# Side-chain swaps in a minibinder against an IclR-ED domain protein

The target is an IclR-ED domain-containing protein from Aurantimonas.

Target sequence: MIRVSSKLGDLAALSSREFDICQFVHGDLEALNASLRESVQMAVLRDSLLITRLRFASHMPTHVEPDEVKKMRAAHATATGKAILAWLPETELARVVSDSGLASFTPNTITSLSALIEELRMVRRSGFAVDDEELEADVVCFGAAIRDGTGAVLGSISVSLPKSRASEDYRTHVTNAVVQCAGKLSNRLRVGHF

Starting binder sequence: DDDEETARILRLAIEALFENLAENQRDYRSVQRQYAEAQRSGTLTPALLARFNQVFAQLRAEEARLSALLPQVQAELRRRQ

Predicted starting complex, target first:
Amino acid sequence: MIRVSSKLGDLAALSSREFDICQFVHGDLEALNASLRESVQMAVLRDSLLITRLRFASHMPTHVEPDEVKKMRAAHATATGKAILAWLPETELARVVSDSGLASFTPNTITSLSALIEELRMVRRSGFAVDDEELEADVVCFGAAIRDGTGAVLGSISVSLPKSRASEDYRTHVTNAVVQCAGKLSNRLRVGHF
Amino acid sequence: DDDEETARILRLAIEALFENLAENQRDYRSVQRQYAEAQRSGTLTPALLARFNQVFAQLRAEEARLSALLPQVQAELRRRQ
């Protein structure tokens, strides 16, 4: 559960002191899953752990489903995680690194802090994160942050698919869909339409 | 800039690791005392054994994370001279 800041609390004043991000994103993620037919997730970072709050299963005959327990301490190796980390204050990013480490899962996993920071700069510039077999061989994920009007990151959404489907054109298609969905959600937070 | 950002975050991460180690060492000592007393008095429970193993594993994991980050600190210090 996500606690709404005092400023956002005013925007969500009709709903006690709690903002339900799951309810907020549900329809848009369901539509994203229906449109792409790939696995879709929404996650938050809580106490340095990446917690998946919503998951919509793939509709494809050949598919992947993320290991959500493995992802909990793997923010640095996941699209959902990196999308959030890119917008954290330095002290919070340092806390995540210290609490979870930069464990190696595959030869593609980023395991140095300097490399991670550079990756996160690229995420900030492009608006999306990619996990290209960093957590699991043959799995590619694309993620984008949900940010409020102050720029604070509240969580992320992601799409996961097999590497065999991740052609350049298809990954561009998926990335655009993810970024557009996250942008729509972030804009609704910024202008108070939730 | 980029080098300064990396150095700041690495220092913050090391500081957080030492804070975590200190906290986990205190927890370990507390649980260790309980475990030893229960063992001597024949009152050891599966729950206490599980808690002892959990806290010990947490301490070992923190030590491993520190060991992985220290070479990165050393590398950053070399880049700054």
């Amino acid at each position: 559960m996500i606690r709404v800041s005092s400023k956002l609390g005013d925007l969500a004043a009709l709903s006690s002191r709690e903002f339900d991000i799951c309810q907020f994103v549900h329809g848009d993620l369901e539509a994203l899953n229906a449109s792409l037919r790939e696995s879709v997730q929404m996650a938050v970072l809580r106490d340095s752990l990446l917690i998946t709050r919503l998951r919509f299963a793939s509709h494809m005959p050949t598919h992947v489903e993320p290991d959500e327990v493995k992802k909990m301490r793997a923010a640095h190796a996941t699209a959902t995680g990196k999308a959030i980390l890119a917008w954290l204050p330095e002290t919070e990013l340092a806390r995540v690194v210290s609490d979870s480490g930069l464990a190696s899962f595959t030869p593609n996993t980023i395991t140095s802090l300097s490399a991670l920071i550079e990756e996160l700069r690229m995420v900030r510039r492009s608006g999306f994160a990619v996990d290209d077999e960093e957590l699991e061989a043959d799995v590619v994920c694309f993620g984008a942050a949900i940010r409020d009007g102050t720029g604070a990151v509240l969580g992320s959404i992601s799409v996961s698919l097999p590497k065999s489907r991740a052609s350049e054109d298809y990954r561009t298609h998926v990335t655009n869909a993810v970024v557009q969905c996250a942008g729509k959600l972030s804009n609704r937070l910024r202008v108070g339409h939730f | 800039d980029d080098d300064e950002e990396t150095a700041r975050i690495l220092r913050l991460a090391i500081e957080a690791l030492f804070e975590n180690l200190a906290e986990n060492q205190r927890d370990y000592r507390s649980v260790q005392r309980q475990y030893a007393e229960a063992q001597r008095s024949g009152t050891l429970t599966p729950a206490l054994l599980a808690r002892f193993n959990q806290v010990f594993a947490q301490l070992r994991a923190e030590e491993a994370r520190l060991s992985a980050l220290l070479p990165q600190v050393q590398a950053e210090l070399r880049r700054r001279q």

All structures and binding effects described here are inferred by computation, and none has been measured.

## 1. T6V

The swap T6V, in the binder's first helix, is predicted to boost binding. Thr6 rests against target Ser114 and Ile117, whereas valine, with a methyl in place of the hydroxyl, touches only Ile117. Binder Glu76 meanwhile gains contact with target Ser114, so the benefit need not arise at position 6 itself. Val6 is carried forward.

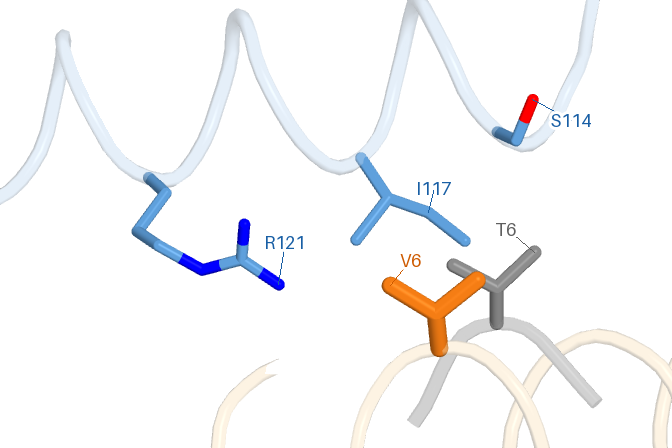
T6V beside target Ser114, Ile117 and Arg121, with the old side chain in gray, the new one in orange and target residues in blue. The close-ups each come from a single predicted structure, whose polar contacts are dashed; the discussion ignores those that don't recur across predictions.

## 2. N24L

With N24L, further along the first helix, predicted affinity falls sharply. Neither asparagine nor leucine makes lasting contact with the target here. Elsewhere, some packing is gained and some lost, and the backbone hydrogen bond between binder Ala13 and target Ser98 disappears. These scattered changes do not clearly explain so large a loss. Asn24 stays.

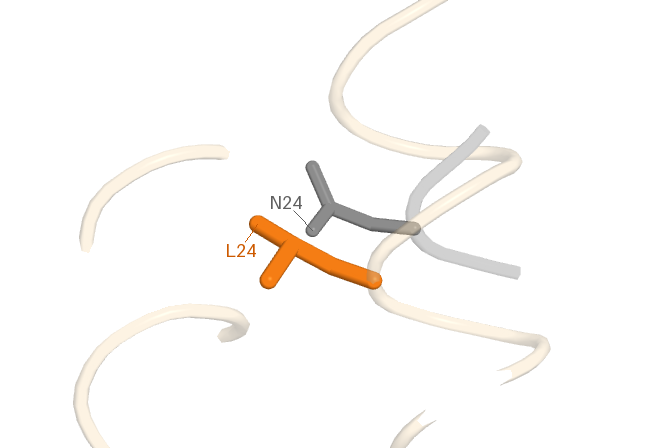
N24L, with no target residue near enough to be drawn.

## 3. L69F

L69F, in the second helix, brings a large predicted loss. Phenylalanine meets the same target residues as leucine, Val97 and Leu102, but its neighbors rearrange. Binder Arg65 stops packing against target Ser100 and Gly101, and binder Gln72 loses its hydrogen bond to the backbone of target Leu113, although binder Glu76 gains bonds nearby. The ring may be too bulky for the helix to sit as before, and Leu69 is kept.

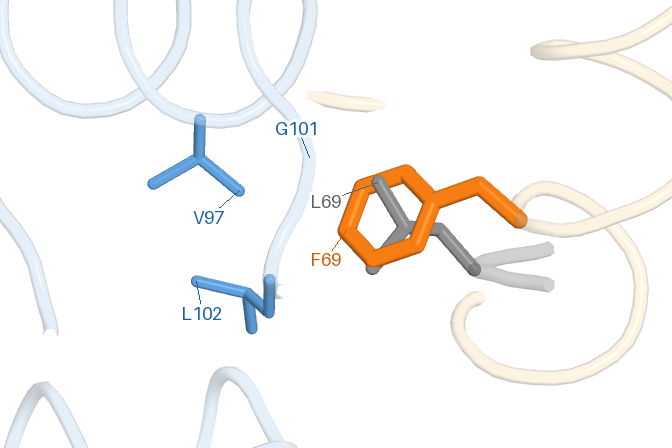
L69F with target Val97, Gly101 and Leu102.

## 4. L17I and N20D

This candidate pairs L17I with N20D in the first helix, and predicted affinity rises. Ile17 keeps leucine's contact with target Ser98 and adds a backbone hydrogen bond to it. Where Asn20 hydrogen-bonds to target Arg95 and Asp99, Asp20 forms salt bridges with target Lys7 and Arg95 and a hydrogen bond to Ser98. These links may outweigh repulsion from the target's nearby Asp99, but neither swap can be credited alone. Both enter the best design so far.

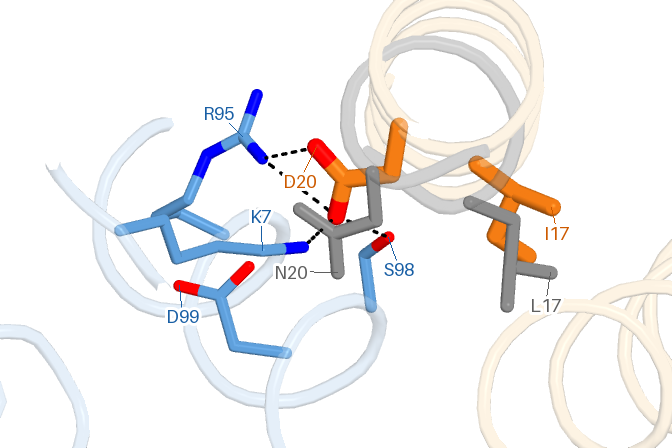
L17I and N20D with target Lys7, Arg95, Ser98 and Asp99, the old binder overlaid on the new pose.

## 5. D2S

Predicted affinity is essentially unchanged by D2S, at the start of the first helix. Serine gives up aspartate's salt bridge and packing with target Arg121 but retains the backbone hydrogen bond. The charge therefore appears dispensable, perhaps because binder Glu5 can also pair with that arginine. The swap is not adopted.

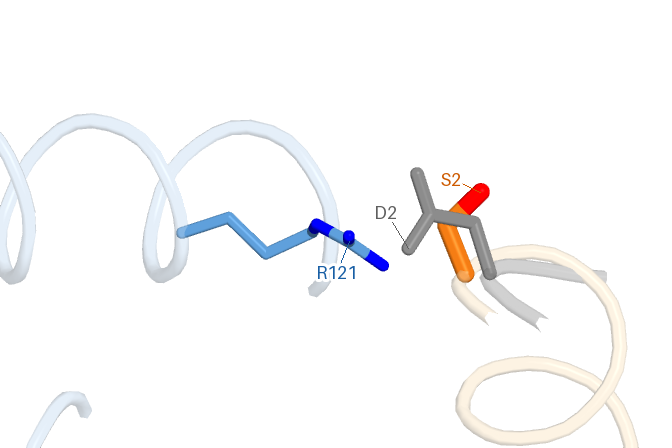
D2S next to target Arg121.

## 6. I9T

The first-helix swap I9T is predicted to diminish binding. Ile9 lies against target Glu90, Leu93 and Ile117, bridging separate helical stretches of the target, while threonine reaches only Ile117. A smaller, more polar side chain probably leaves this largely hydrophobic site underfilled. Ile9 remains.

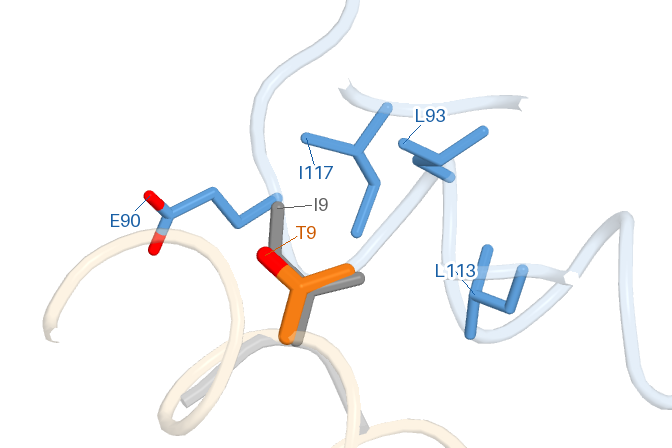
I9T among target Glu90, Leu93, Leu113 and Ile117.

## 7. A16G and R80K

Predicted affinity is lower when A16G in the first helix is combined with R80K in the second. Ala16 sits against target Arg95 and shares a backbone hydrogen bond with Ser98, whereas glycine only grazes them. Either residue at binder position 80 merely brushes target Ser114. Binder Asp20 also loses its links to target Lys7 and Ser98. Glycine's missing methyl and poor helix propensity are plausible causes, but the swaps are not tested separately. Neither is kept.

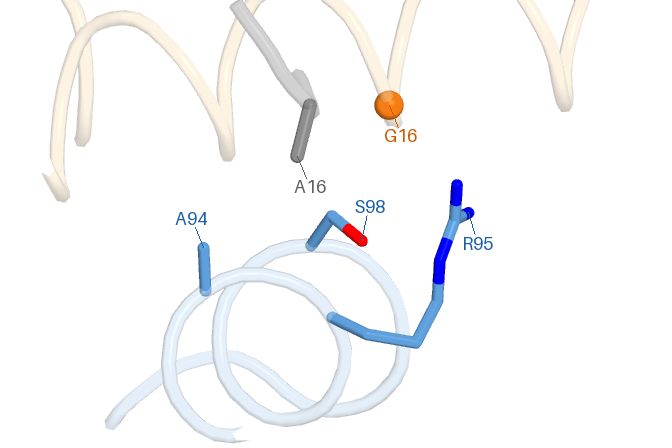
A16G with target Ala94, Arg95 and Ser98.

## 8. D20R

Reversing a first-helix charge with D20R leaves predicted affinity about level. Arginine trades aspartate's bonds to target Lys7, Arg95 and Ser98 for a salt bridge with Asp99, and binder Glu19 loses its pairing with target Arg95. Because this patch carries both charges, it seems able to offer either side chain a partner. The best design so far retains Asp20.

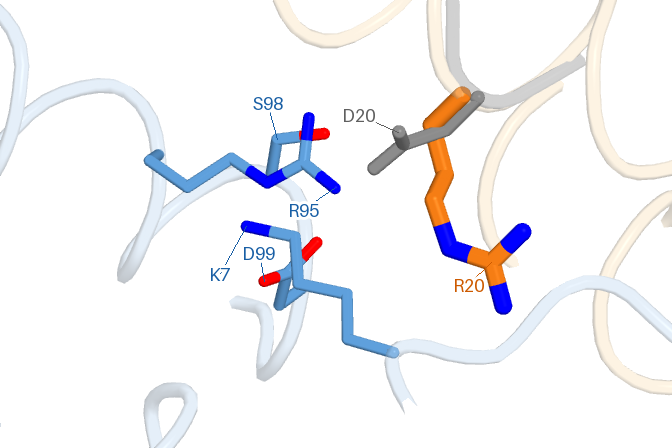
D20R with target Lys7, Arg95, Ser98 and Asp99.

## 9. E76H

A large predicted loss follows E76H, late in the second helix. Glu76 nestles against target Ser112 and Leu113, hydrogen-bonding to the backbone of Leu113 and Ser114 and to the Ser114 side chain. A target helix begins here, and a carboxylate is well suited to the exposed amide groups at such a site. Histidine holds no lasting contact and the binder shifts position, suggesting that an anchor is lost. Glu76 stays.

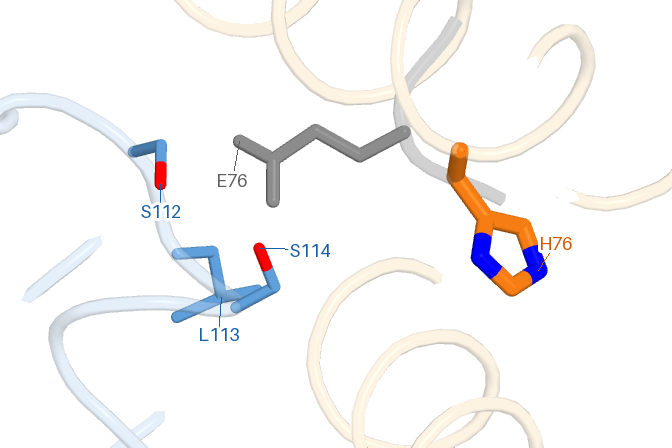
E76H beside target Ser112, Leu113 and Ser114.

## 10. L12R and Q72A

For the candidate carrying L12R in the first helix and Q72A in the second, predicted affinity falls. Arg12 preserves leucine's packing against target Glu90 and Thr91 and adds a salt bridge to Glu90. Ala72 cannot make glutamine's hydrogen bond to the backbone of target Thr111. The missing bond may outweigh the new bridge, or arginine may itself fit less well. Both swaps are dropped.

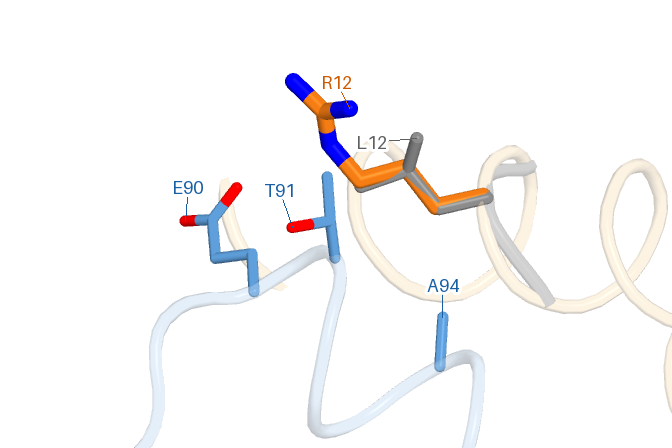
L12R with target Glu90, Thr91 and Ala94.

## 11. V6T

V6T restores the starting residue and gives a predicted gain. Like valine, threonine contacts target Ser114 and Ile117, but its hydroxyl now also hydrogen-bonds to target Arg121, a bond absent from the starting design. Since the opposite swap is favored in the first candidate, the preference seems to depend on context, possibly on how the binder sits once Ile17 and Asp20 are present. Thr6 is carried forward.

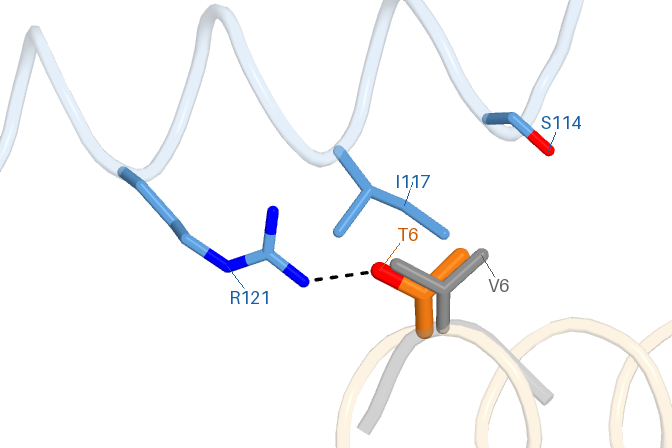
V6T with target Ser114, Ile117 and Arg121.

## 12. I9F

Predicted affinity is far lower with I9F. Phenylalanine touches the same target residues as isoleucine, Glu90, Leu93 and Ile117. On either side of it, however, binder Thr6 loses contact with target Ile117 and binder Ala13 with target Ala94, as though the ring props the helix away. Together with I9T, this suggests a site suited to a medium-sized aliphatic side chain. Ile9 is retained.

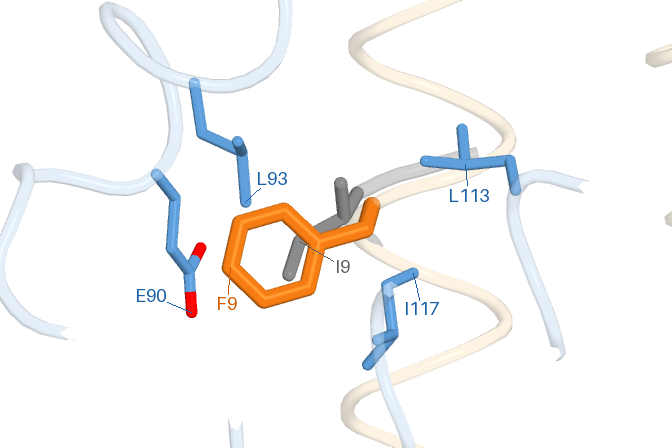
I9F among target Glu90, Leu93, Leu113 and Ile117.

## 13. F52T

The second-helix swap F52T makes no appreciable difference to predicted affinity. Phe52 has no persistent target contact, and threonine only skims target Ile2. Binder Val31 and Gln34 also come against Ile2, and binder Ala16 against target Arg95, without evident benefit. Position 52 appears peripheral to the interface, and phenylalanine stays.

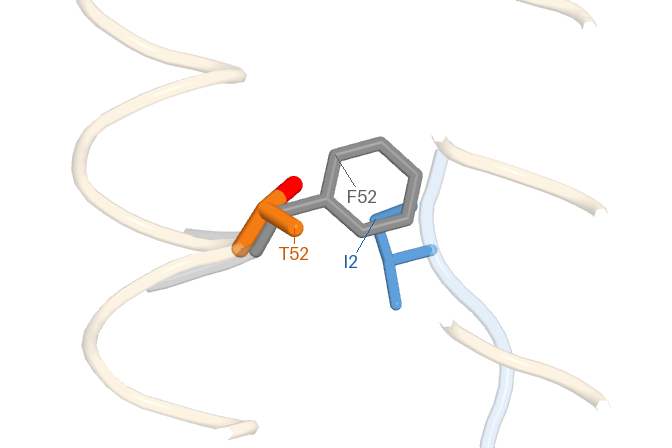
F52T near target Ile2.

## 14. E19M

With E19M in the first helix, predicted affinity holds roughly steady. Glu19 forms a salt bridge with target Arg95, while the uncharged methionine finds no regular partner. The bridge seems to add little, perhaps because binder Asp20 engages the same arginine. The best design so far keeps Glu19.

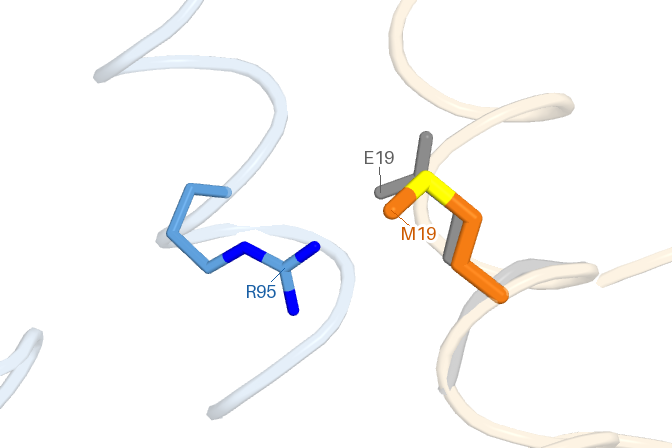
E19M next to target Arg95.

## 15. A13K

A13K, also in the first helix, is predicted to diminish binding greatly. The methyl group of Ala13 sits against target Ala94, an arrangement that lets helices approach closely. The lysine candidate cannot be placed reliably on the target, so its contacts are unknown. A long, charged side chain probably has no room here, and Ala13 remains.

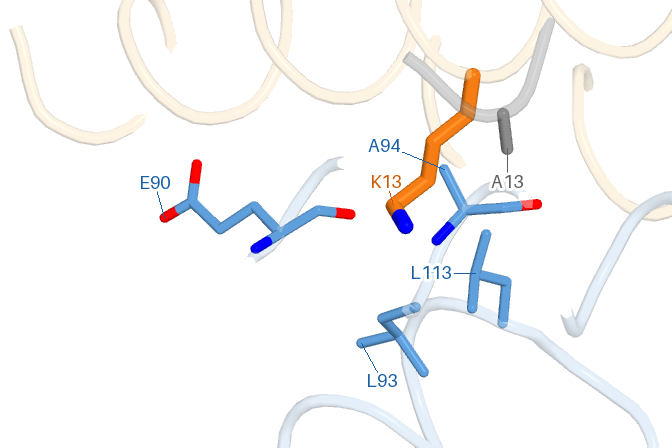
A13K overlaid on the earlier design's pose, with target Glu90, Leu93, Ala94 and Leu113.

## 16. E76Y

Predicted affinity falls steeply with E76Y in the second helix. Tyrosine keeps none of glutamate's packing or hydrogen bonds with target Ser112, Leu113 and Ser114, and binder Arg8 no longer packs against target Glu90. As with histidine, an aromatic side chain able to hydrogen-bond seems a poor substitute for the carboxylate. Glu76 is kept.

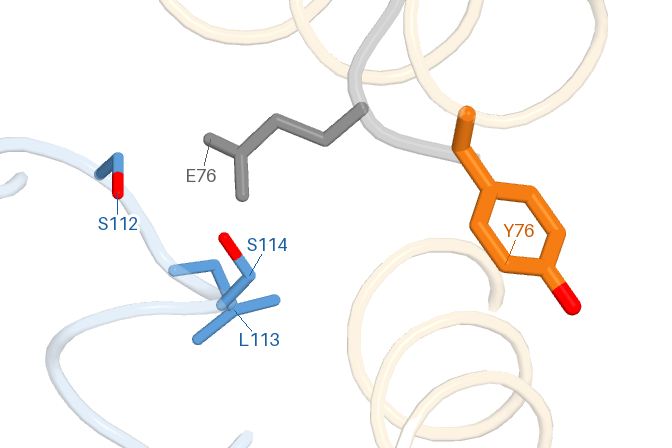
E76Y beside target Ser112, Leu113 and Ser114.

## The final design and what the predictions favor

The best design overall is: DDDEETARILRLAIEAIFEDLAENQRDYRSVQRQYAEAQRSGTLTPALLARFNQVFAQLRAEEARLSALLPQVQAELRRRQ

It differs from the start only by L17I and N20D, since position 6 returns to threonine. Its predicted affinity is much higher than that of the starting design, and its interface is modelled with confidence.

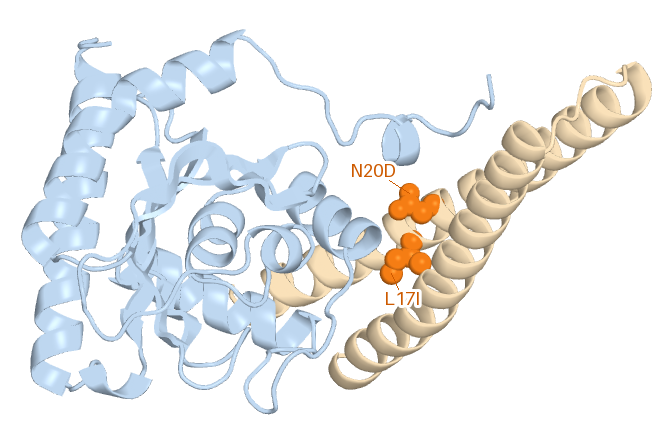
The final complex, with the target in pale blue, the binder in pale orange and side chains that differ from the start as orange spheres.

The predictions favor a first helix that fits closely against target Glu90, Leu93, Ala94 and Ile117, with a medium-sized aliphatic residue at binder position 9 and a small one at 13. On the second helix, they favor glutamate at 76 to hydrogen-bond with target Ser112 through Ser114, and leucine over phenylalanine at 69. Binder Ile17 and Asp20 are favored as a pair near target Arg95 and Ser98, and in their presence Thr6 is preferred to valine. Binder Leu12, Ala16 and Gln72 seem worth preserving, although the evidence comes only from paired swaps.

Individual salt bridges at binder positions 2, 19 and 20 appear replaceable. The changes to avoid, by these predictions, are aromatic rings at 9, 69 and 76, threonine at 9, lysine at 13 and, for reasons the contacts leave unclear, leucine at 24.